User: What surface does this minibinder cover on its target, a type II toxin-antitoxin system RelE/ParE family toxin from Coriobacteriales?
Target: MDKLYATKKLEEICTDEKKCRRMRPDIAKGIKLRHNALETAYDLDDLTSLDLGGRWHQLHGNRKNQWAGKLTKNYRIIVEPINGSIKVTEIEKTTDKASAIKVISIEDYH
Starting binder: SELERRERHIEKQLKKTQARIAAGQADFAGMSEAEKKANLEDFEEEDRQEKGWEAFALINLKRVREALRRAAQ

The two are predicted to dock like this:
């Protein structure tokens, strides 16, 4: 999937493995695995079937538009689907309609 | 069509998955014996997951191609 990031720091730790291992050695392996699964998946439905190790699940209540994937026993990566982007699919020379997601946060579920 | 988009996505991601498998195996093979011992469990977990993703992609690509052939009748 195409990916956006809520902050520059999230983008750095998700896309730069060496920097991630230096800054967050505690979760770097999980980030690599979940981020590669997000790259590979066509959409969220595909992701949940493809990445069983991520234990992807939808959040509840005010967060029902968000999905959580496992990084460690206590840490999760939070993403949300990007809806309604017409610009990506109809104006491009090559129509790539792979779904897009935004990486929102890394959270301690302790 | 949605099936054609899905086919192109799977083909693209299959190539990327296969490249990551090859790169991970080459990196591990290039390690010293001490490094291999320290990294064996992590390497095996990553290799297993990527190979699972490869297998899933191959199955889905076959299914999508079959559906496309039926739609062309």
């Amino acid at each position: 999937m195409d990916k956006l990031y809520a902050t520059k720091k999230l983008e750095e730790i998700c896309t730069d493995e060496k920097k991630c291992r230096r800054m967050r050695p505690d979760i770097a392996k999980g980030i690599k695995l979940r981020h590669n699964a997000l790259e590979t998946a066509y959409d969220l439905d595909d992701l949940t079937s493809l990445d069983l190790g991520g234990r992807w699940h939808q959040l509840h209540g005010n967060r029902k538009n968000q999905w959580a994937g496992k990084l460690t026993k206590n840490y999760r990566i939070i993403v949300e689907p990007i809806n309604g982007s017409i610009k990506v699919t109809e104006i491009e020379k090559t129509t790539d309609k792979a779904s897009a997601i935004k990486v929102i946060s890394i959270e301690d579920y302790h | 069509s949605e099936l054609e988009r899905r086919e192109r996505h799977i083909e693209k991601q299959l190539k990327k998955t296969q490249a990551r498998i090859a790169a991970g195996q080459a990196d591990f093979a290039g390690m010293s014996e001490a490094e291999k011992k320290a990294n064996l469990e992590d390497f095996e977990e990553e290799d297993r997951q990527e190979k699972g993703w490869e297998a899933f992609a191959l199955i889905n690509l076959k299914r999508v191609r079959e559906a496309l052939r039926r739609a062309a009748q």

Expert: Two binder helices lie across two helical stretches of the target and the loop between them. Helix 1 meets target N36 and E39 through D43, while helix 2 meets K29 through A37, plus S49 and L50. Every structure and outcome here is a computed prediction, with no lab measurement behind it.

User: Binder F56, in helix 2, rests against target S49 and L50. Does F56->Y weaken the predicted interaction?

Expert: No, it is essentially unaffected. The tyrosine keeps L50 and hydrogen-bonds to target D46, but leaves S49, and binder W53 loses its bond to the target's L50 backbone. Gains and losses may cancel. The starting sequence remains the working design.

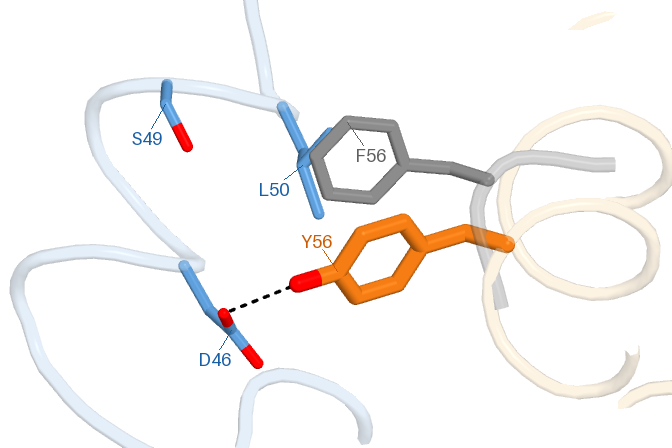
F56->Y beside target D46, S49 and L50, with the old side chain gray, the new one orange and target residues blue. These views use one predicted model apiece and draw its polar contacts as dashes; only those that persist from model to model count as bonds in the text.

User: Binder R20, in helix 1, lies against target N36 and hydrogen-bonds to T40. True or false: R20->H is predicted to outperform the working design.

Expert: False, it would fall far short, and the model cannot place it confidently. Histidine may be too short to reach both partners.

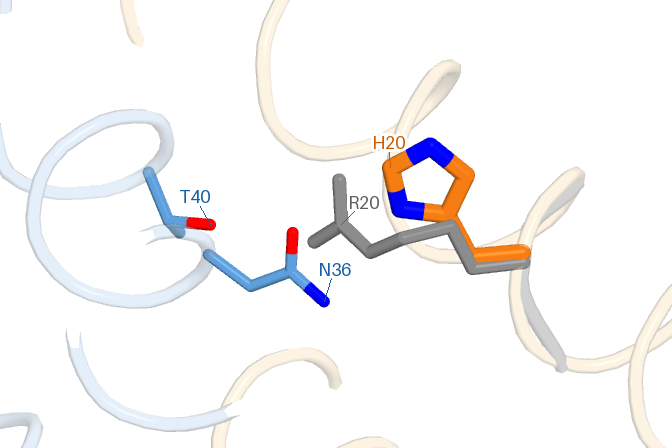
R20->H overlaid on the working design's pose, with target N36 and T40.

User: What is the expected binding outcome of R20->Y, at that same contact with target N36 and T40?

Expert: A large reduction, again without a reliable pose. Neither ring substitutes for arginine, which suggests that its flexible reach or charged, hydrogen-bonding tip matters.

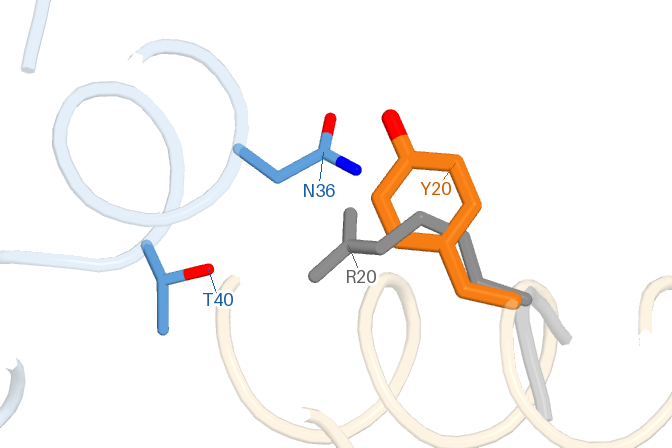
R20->Y overlaid on the working design's pose, with target N36 and T40.

User: Binder R6 touches target Y42 and pairs with D43, R8 bonds to the T95 backbone, E46 pairs with K32, and E50 grazes N36. Is R6->H/R8->Y/E46->T/E50->Q predicted to be beneficial, detrimental or neutral?

Expert: Strongly detrimental, with no dependable placement. Removing the charged partners of target D43 and K32 is a plausible cause, but no single change can be blamed.

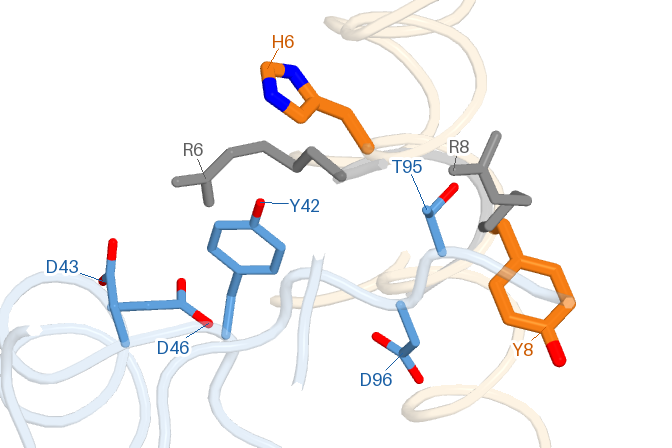
R6->H/R8->Y overlaid on the working design's pose, with target Y42, D43, D46, T95 and D96.

User: Binder Q13, in helix 1, sits against target E39 and T40, hydrogen-bonding to both the side chain and backbone of E39. Does Q13->E weaken the modelled interaction?

Expert: Yes, greatly, and the pose becomes uncertain. Glutamate has nearly the same shape, but it cannot donate hydrogen bonds as the amide does, and its charge probably repels target E39.

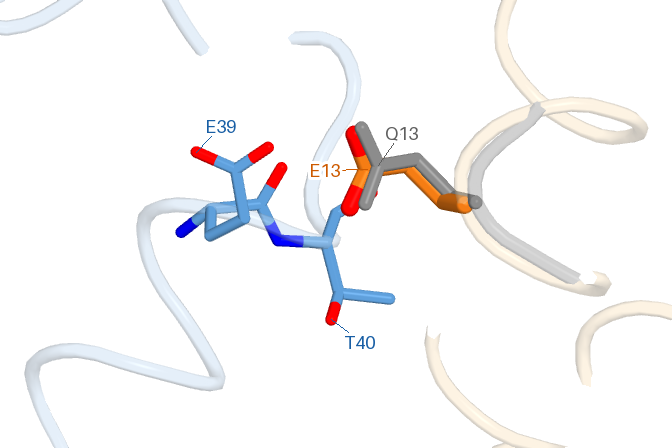
Q13->E overlaid on the working design's pose, with target E39 and T40.

User: Binder E2 bonds to target Y42, R5 brushes Y42 and K97, Q13 bonds to E39, and E46 pairs with K32. True or false: E2->V/R5->Q/Q13->M/E46->Q would improve predicted binding.

Expert: False, it does far worse and has no convincing pose. Methionine lacks the amide's hydrogen bonding and glutamine cannot form a salt bridge, though the individual costs cannot be separated.

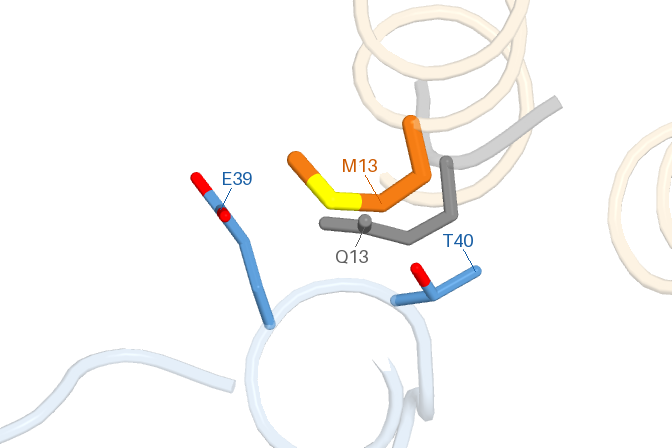
Q13->M with target E39 and T40.

User: Binder K16, in helix 1, forms a salt bridge with target E39. What does K16->N do to predicted binding?

Expert: It reduces it. Asparagine only grazes E39, probably because it is both shorter and uncharged.

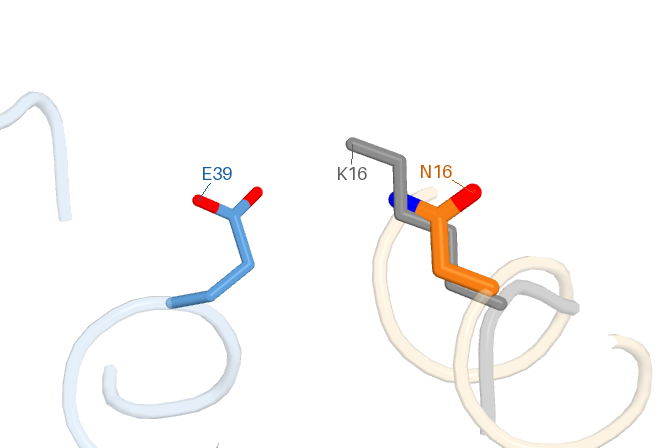
K16->N with target E39.

User: Binder N39, in helix 2, has no stable contact with the target. Which label does the prediction give N39->L: beneficial, detrimental or neutral?

Expert: Detrimental. Leucine makes no stable contact either, so the interface offers no explanation.

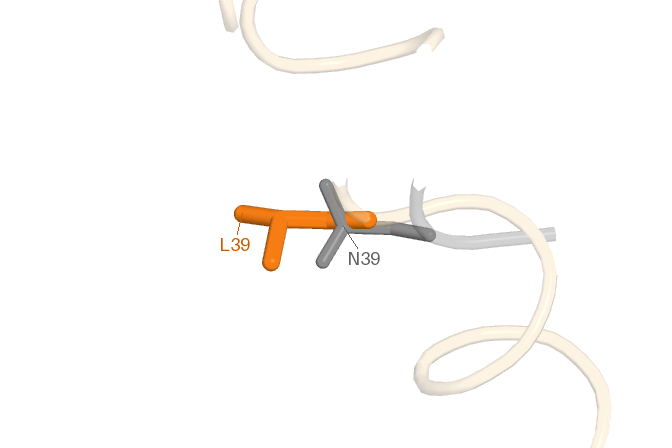
N39->L, with no target residue near enough to draw.

User: Back at binder F56, against target S49 and L50, does F56->Q weaken the predicted interaction?

Expert: No, it tightens considerably, and this mutant becomes the working design. Glutamine touches only L50, and binder W53 loses its backbone bond there, so the contacts do not account for the gain. Since tyrosine ties with phenylalanine, this spot may prefer a slimmer polar side chain to a ring.

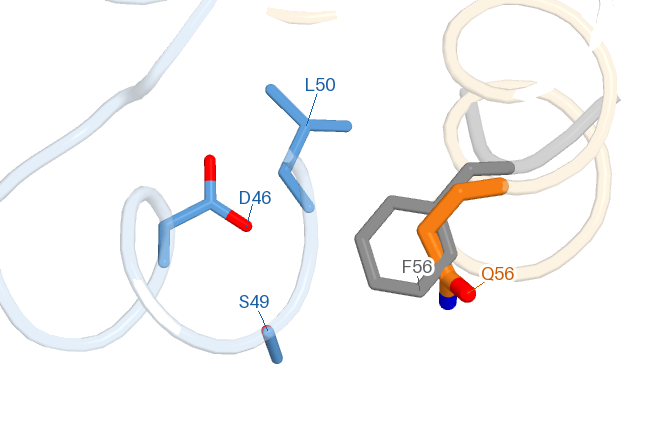
F56->Q with target D46, S49 and L50.

User: Binder N60, further along helix 2, just reaches target D46. True or false: N60->Y is expected to bind better than the working design.

Expert: False, it is far worse, and no trustworthy pose emerges. The ring may be too bulky here.

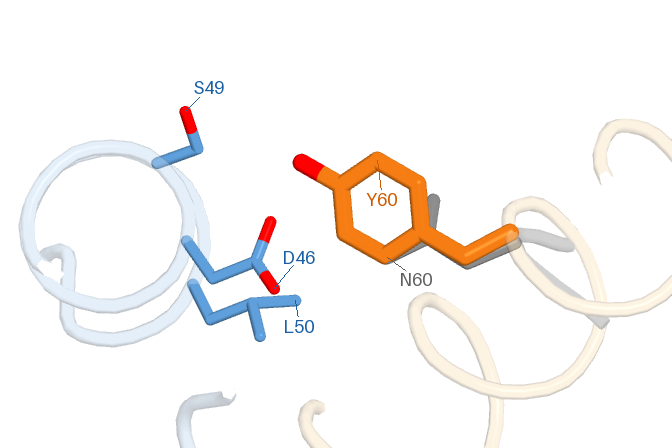
N60->Y with target D46, S49 and L50.

User: Binder E46, in helix 2, lies against target K32 and L33 and forms a salt bridge with K32. What is the predicted outcome of E46->R?

Expert: A large reduction. Arginine finds a salt bridge with target E17, but sits against K32 and near the target's R21, both positive. Helix 1 also loses bonds to target E39, A41 and D43. This patch appears to favor an acid.

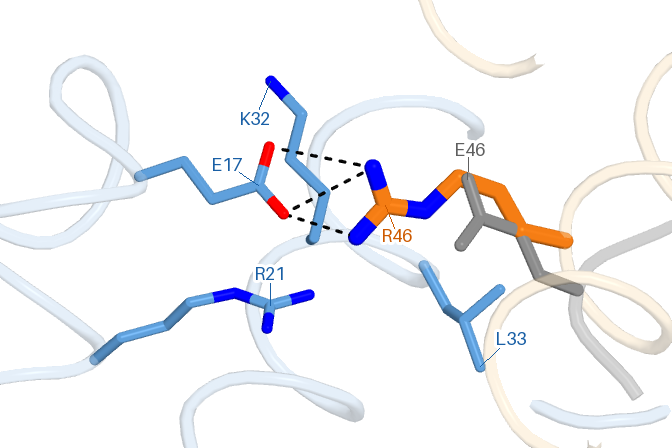
E46->R with target E17, R21, K32 and L33.

User: Binder R6, in helix 1, rests on target Y42 and pairs with D43. How would the model label R6->V: beneficial, detrimental or neutral?

Expert: Very detrimental, with the placement left in doubt. Valine has no charge to offer D43 and probably too little length to cover Y42.

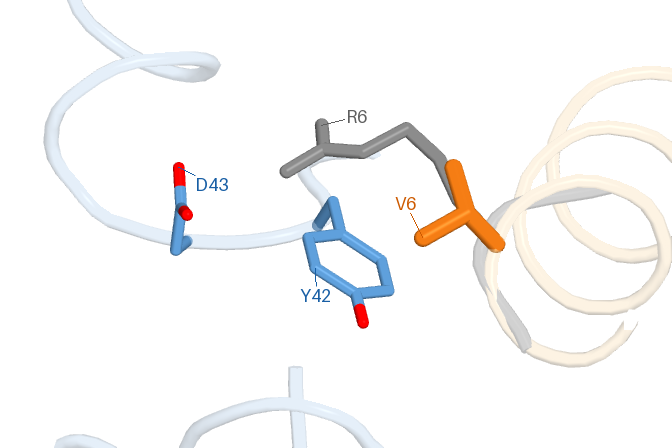
R6->V overlaid on the working design's pose, with target Y42 and D43.

User: In the working design, binder E50 in helix 2 hydrogen-bonds to target N36. Does E50->M weaken predicted binding?

Expert: Yes, sharply, and the model settles on no reliable pose. Methionine is a poor partner for an amide, so this position likely needs its polar tip.

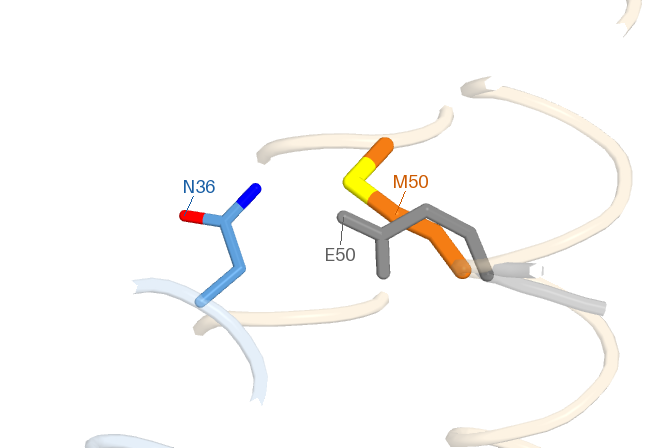
E50->M with target N36.

User: Consider again binder K16 and its salt bridge with target E39. True or false: K16->Y would come out ahead in the predictions.

Expert: False, it falls far behind and cannot be placed with confidence. Both replacements remove the positive charge, and tyrosine's bulk may add a further cost.

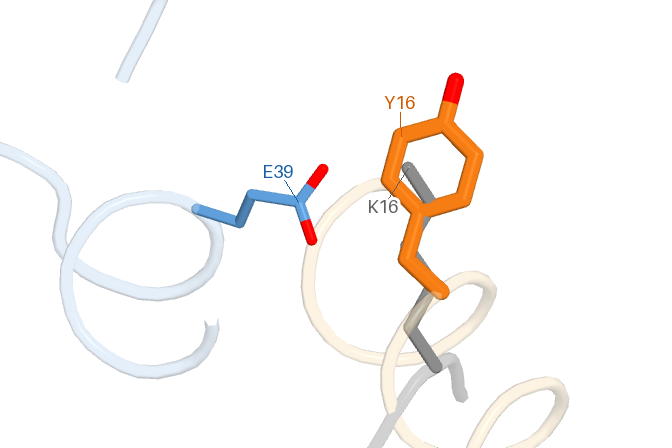
K16->Y with target E39.

User: Binder I10, in helix 1, makes no lasting target contact. What is the computed binding outcome of I10->Y?

Expert: An improvement, and it joins Q56 in the working design. Tyrosine lies against target Y42 and D46 and hydrogen-bonds to D46. Binder N60 also gains a bond to D46, and W53 one to target D51. The ring seems to span a gap that isoleucine leaves open, delivering a hydroxyl to the acid.

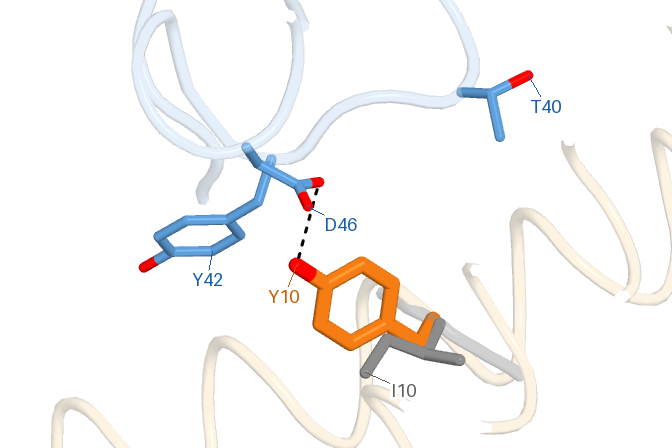
I10->Y with target T40, Y42 and D46.

User: Binder E45, in helix 2, pairs with target K29 in the starting design but has no consistent contact now. Is E45->V expected to be beneficial, detrimental or neutral?

Expert: Detrimental. Valine only skims target L33, while binder Y10 loses D46 and E50 loses its bond to N36. Valine's poor fit in helices may unsettle the arrangement, or the negative charge may help near K29.

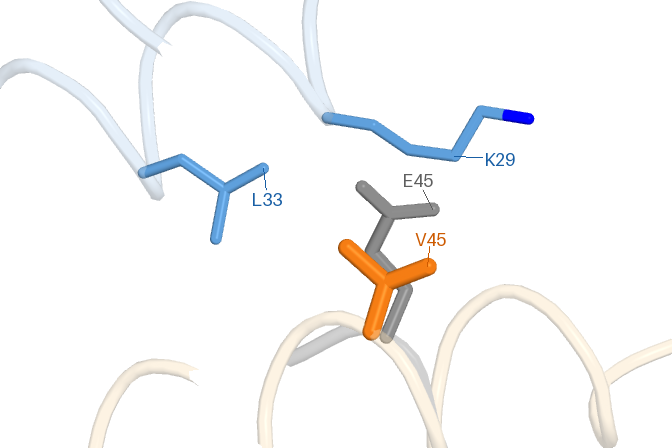
E45->V with target K29 and L33.

User: Binder W53 covers target L33, N36, A37, L50 and D51 and bonds to D51, while binder Q25, E41 and A57 make no regular contact. Does Q25->E/E41->D/W53->F/A57->L weaken the modelled interaction?

Expert: No, it tightens, and all four changes enter the working design. Phenylalanine gives up L33 and the hydrogen bond but keeps the other partners, and L57 reaches target T40. Binder R6 adds a salt bridge to target D46, while E25 and D41 stay off the interface. Better nonpolar packing is plausible, but no change is tested alone.

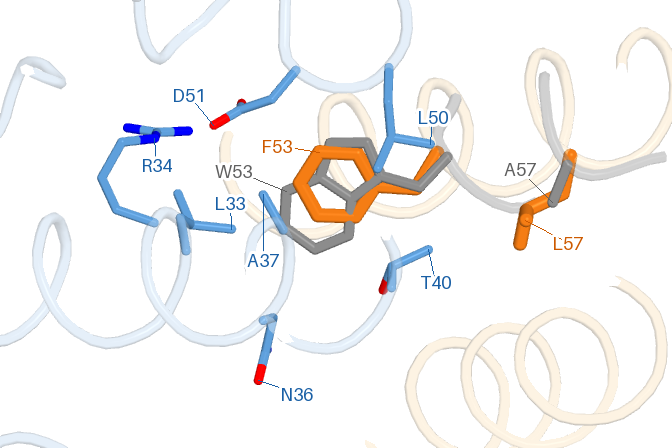
W53->F/A57->L with target L33, R34, N36, A37, T40, L50 and D51.

User: Binder R20 contacts target N36 and T40, E46 pairs with K32, Q49 touches L33 and bonds to R34, and Q56 rests on S49 and L50. True or false: R20->A/E46->H/Q49->V/Q56->L is predicted to beat the working design.

Expert: False, it does much worse. Binder A20 and H46 lose steady contact, V49 keeps only target L33, and L56 only L50. The lost polar bonds probably matter, though their shares are unknown.

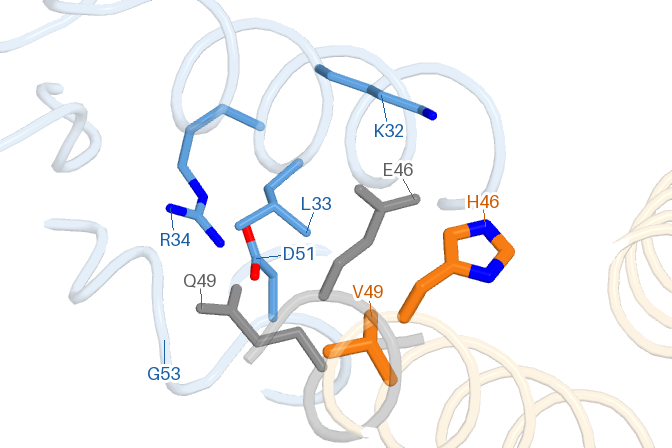
E46->H/Q49->V with target K32, L33, R34, D51 and G53.

User: Binder H9 bonds to the backbone of target T40, A41 and Y42, R20 contacts N36 and T40, D42 pairs with K29, and Q49 meets L33 and R34. What is the predicted outcome of H9->W/R20->L/D42->W/Q49->D?

Expert: A large reduction. Both tryptophans spread over more target surface, but W9 retains only the T40 backbone bond and W42 cannot form a salt bridge with K29. Binder L20 and Q13 lose their hold on T40 and E39, respectively. D49 pairs with target R34 but sits near the like-charged D51. Extra bulk apparently fails to replace specific polar bonds, though no one change can be singled out.

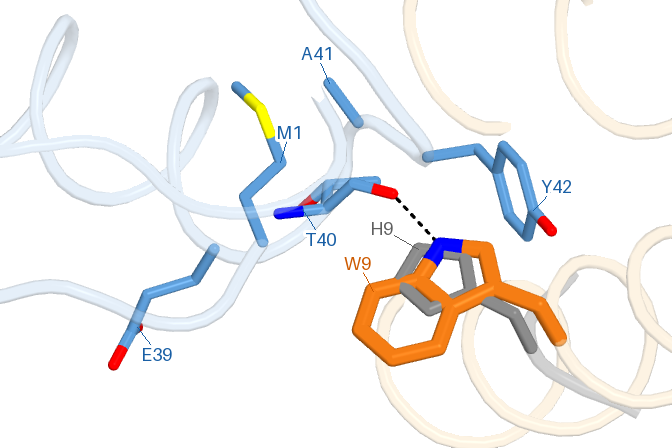
H9->W with target M1, E39, T40, A41 and Y42.

User: Which design is best overall?

Expert: The one carrying I10->Y/Q25->E/E41->D/W53->F/F56->Q/A57->L. It is predicted to bind far better than the start, with a confidently modelled interface.
Final binder: SELERRERHYEKQLKKTQARIAAGEADFAGMSEAEKKANLDDFEEEDRQEKGFEAQLLINLKRVREALRRAAQ

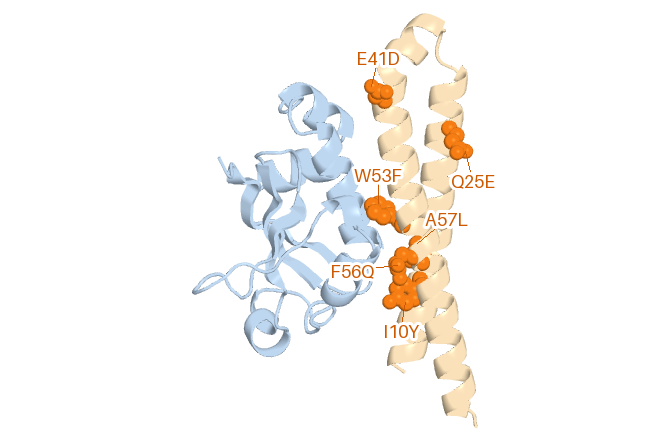
The final complex, with the target pale blue, the binder pale orange and the side chains that differ from the start as orange spheres.

User: What does this target want from a binder?

Expert: On helix 1, the predictions favor long, positive side chains: R6 for target Y42, D43 and D46, K16 for E39, and R20 for N36 and T40. They also favor the amide of Q13 at target E39 and the ring and hydroxyl of Y10 at Y42 and D46. Binder H9 bonds to the target backbone, though it is never changed alone.

On helix 2, they favor acids, with E46 facing target K32 and E50 facing N36, and glutamine at 56 beside target L50. Binder D42 at target K29, Q49 at R34, and the nonpolar pair F53 and L57 over A37, T40 and L50 complete the interface, on evidence from combined changes only.

The predictions argue against placing like charges beside target E39 or K32, rings at binder 16, 20 or 60, and nonpolar replacements at 6 or 50. Even binder N39 and E45, which lack steady contacts in the final design, are better kept than swapped for leucine and valine.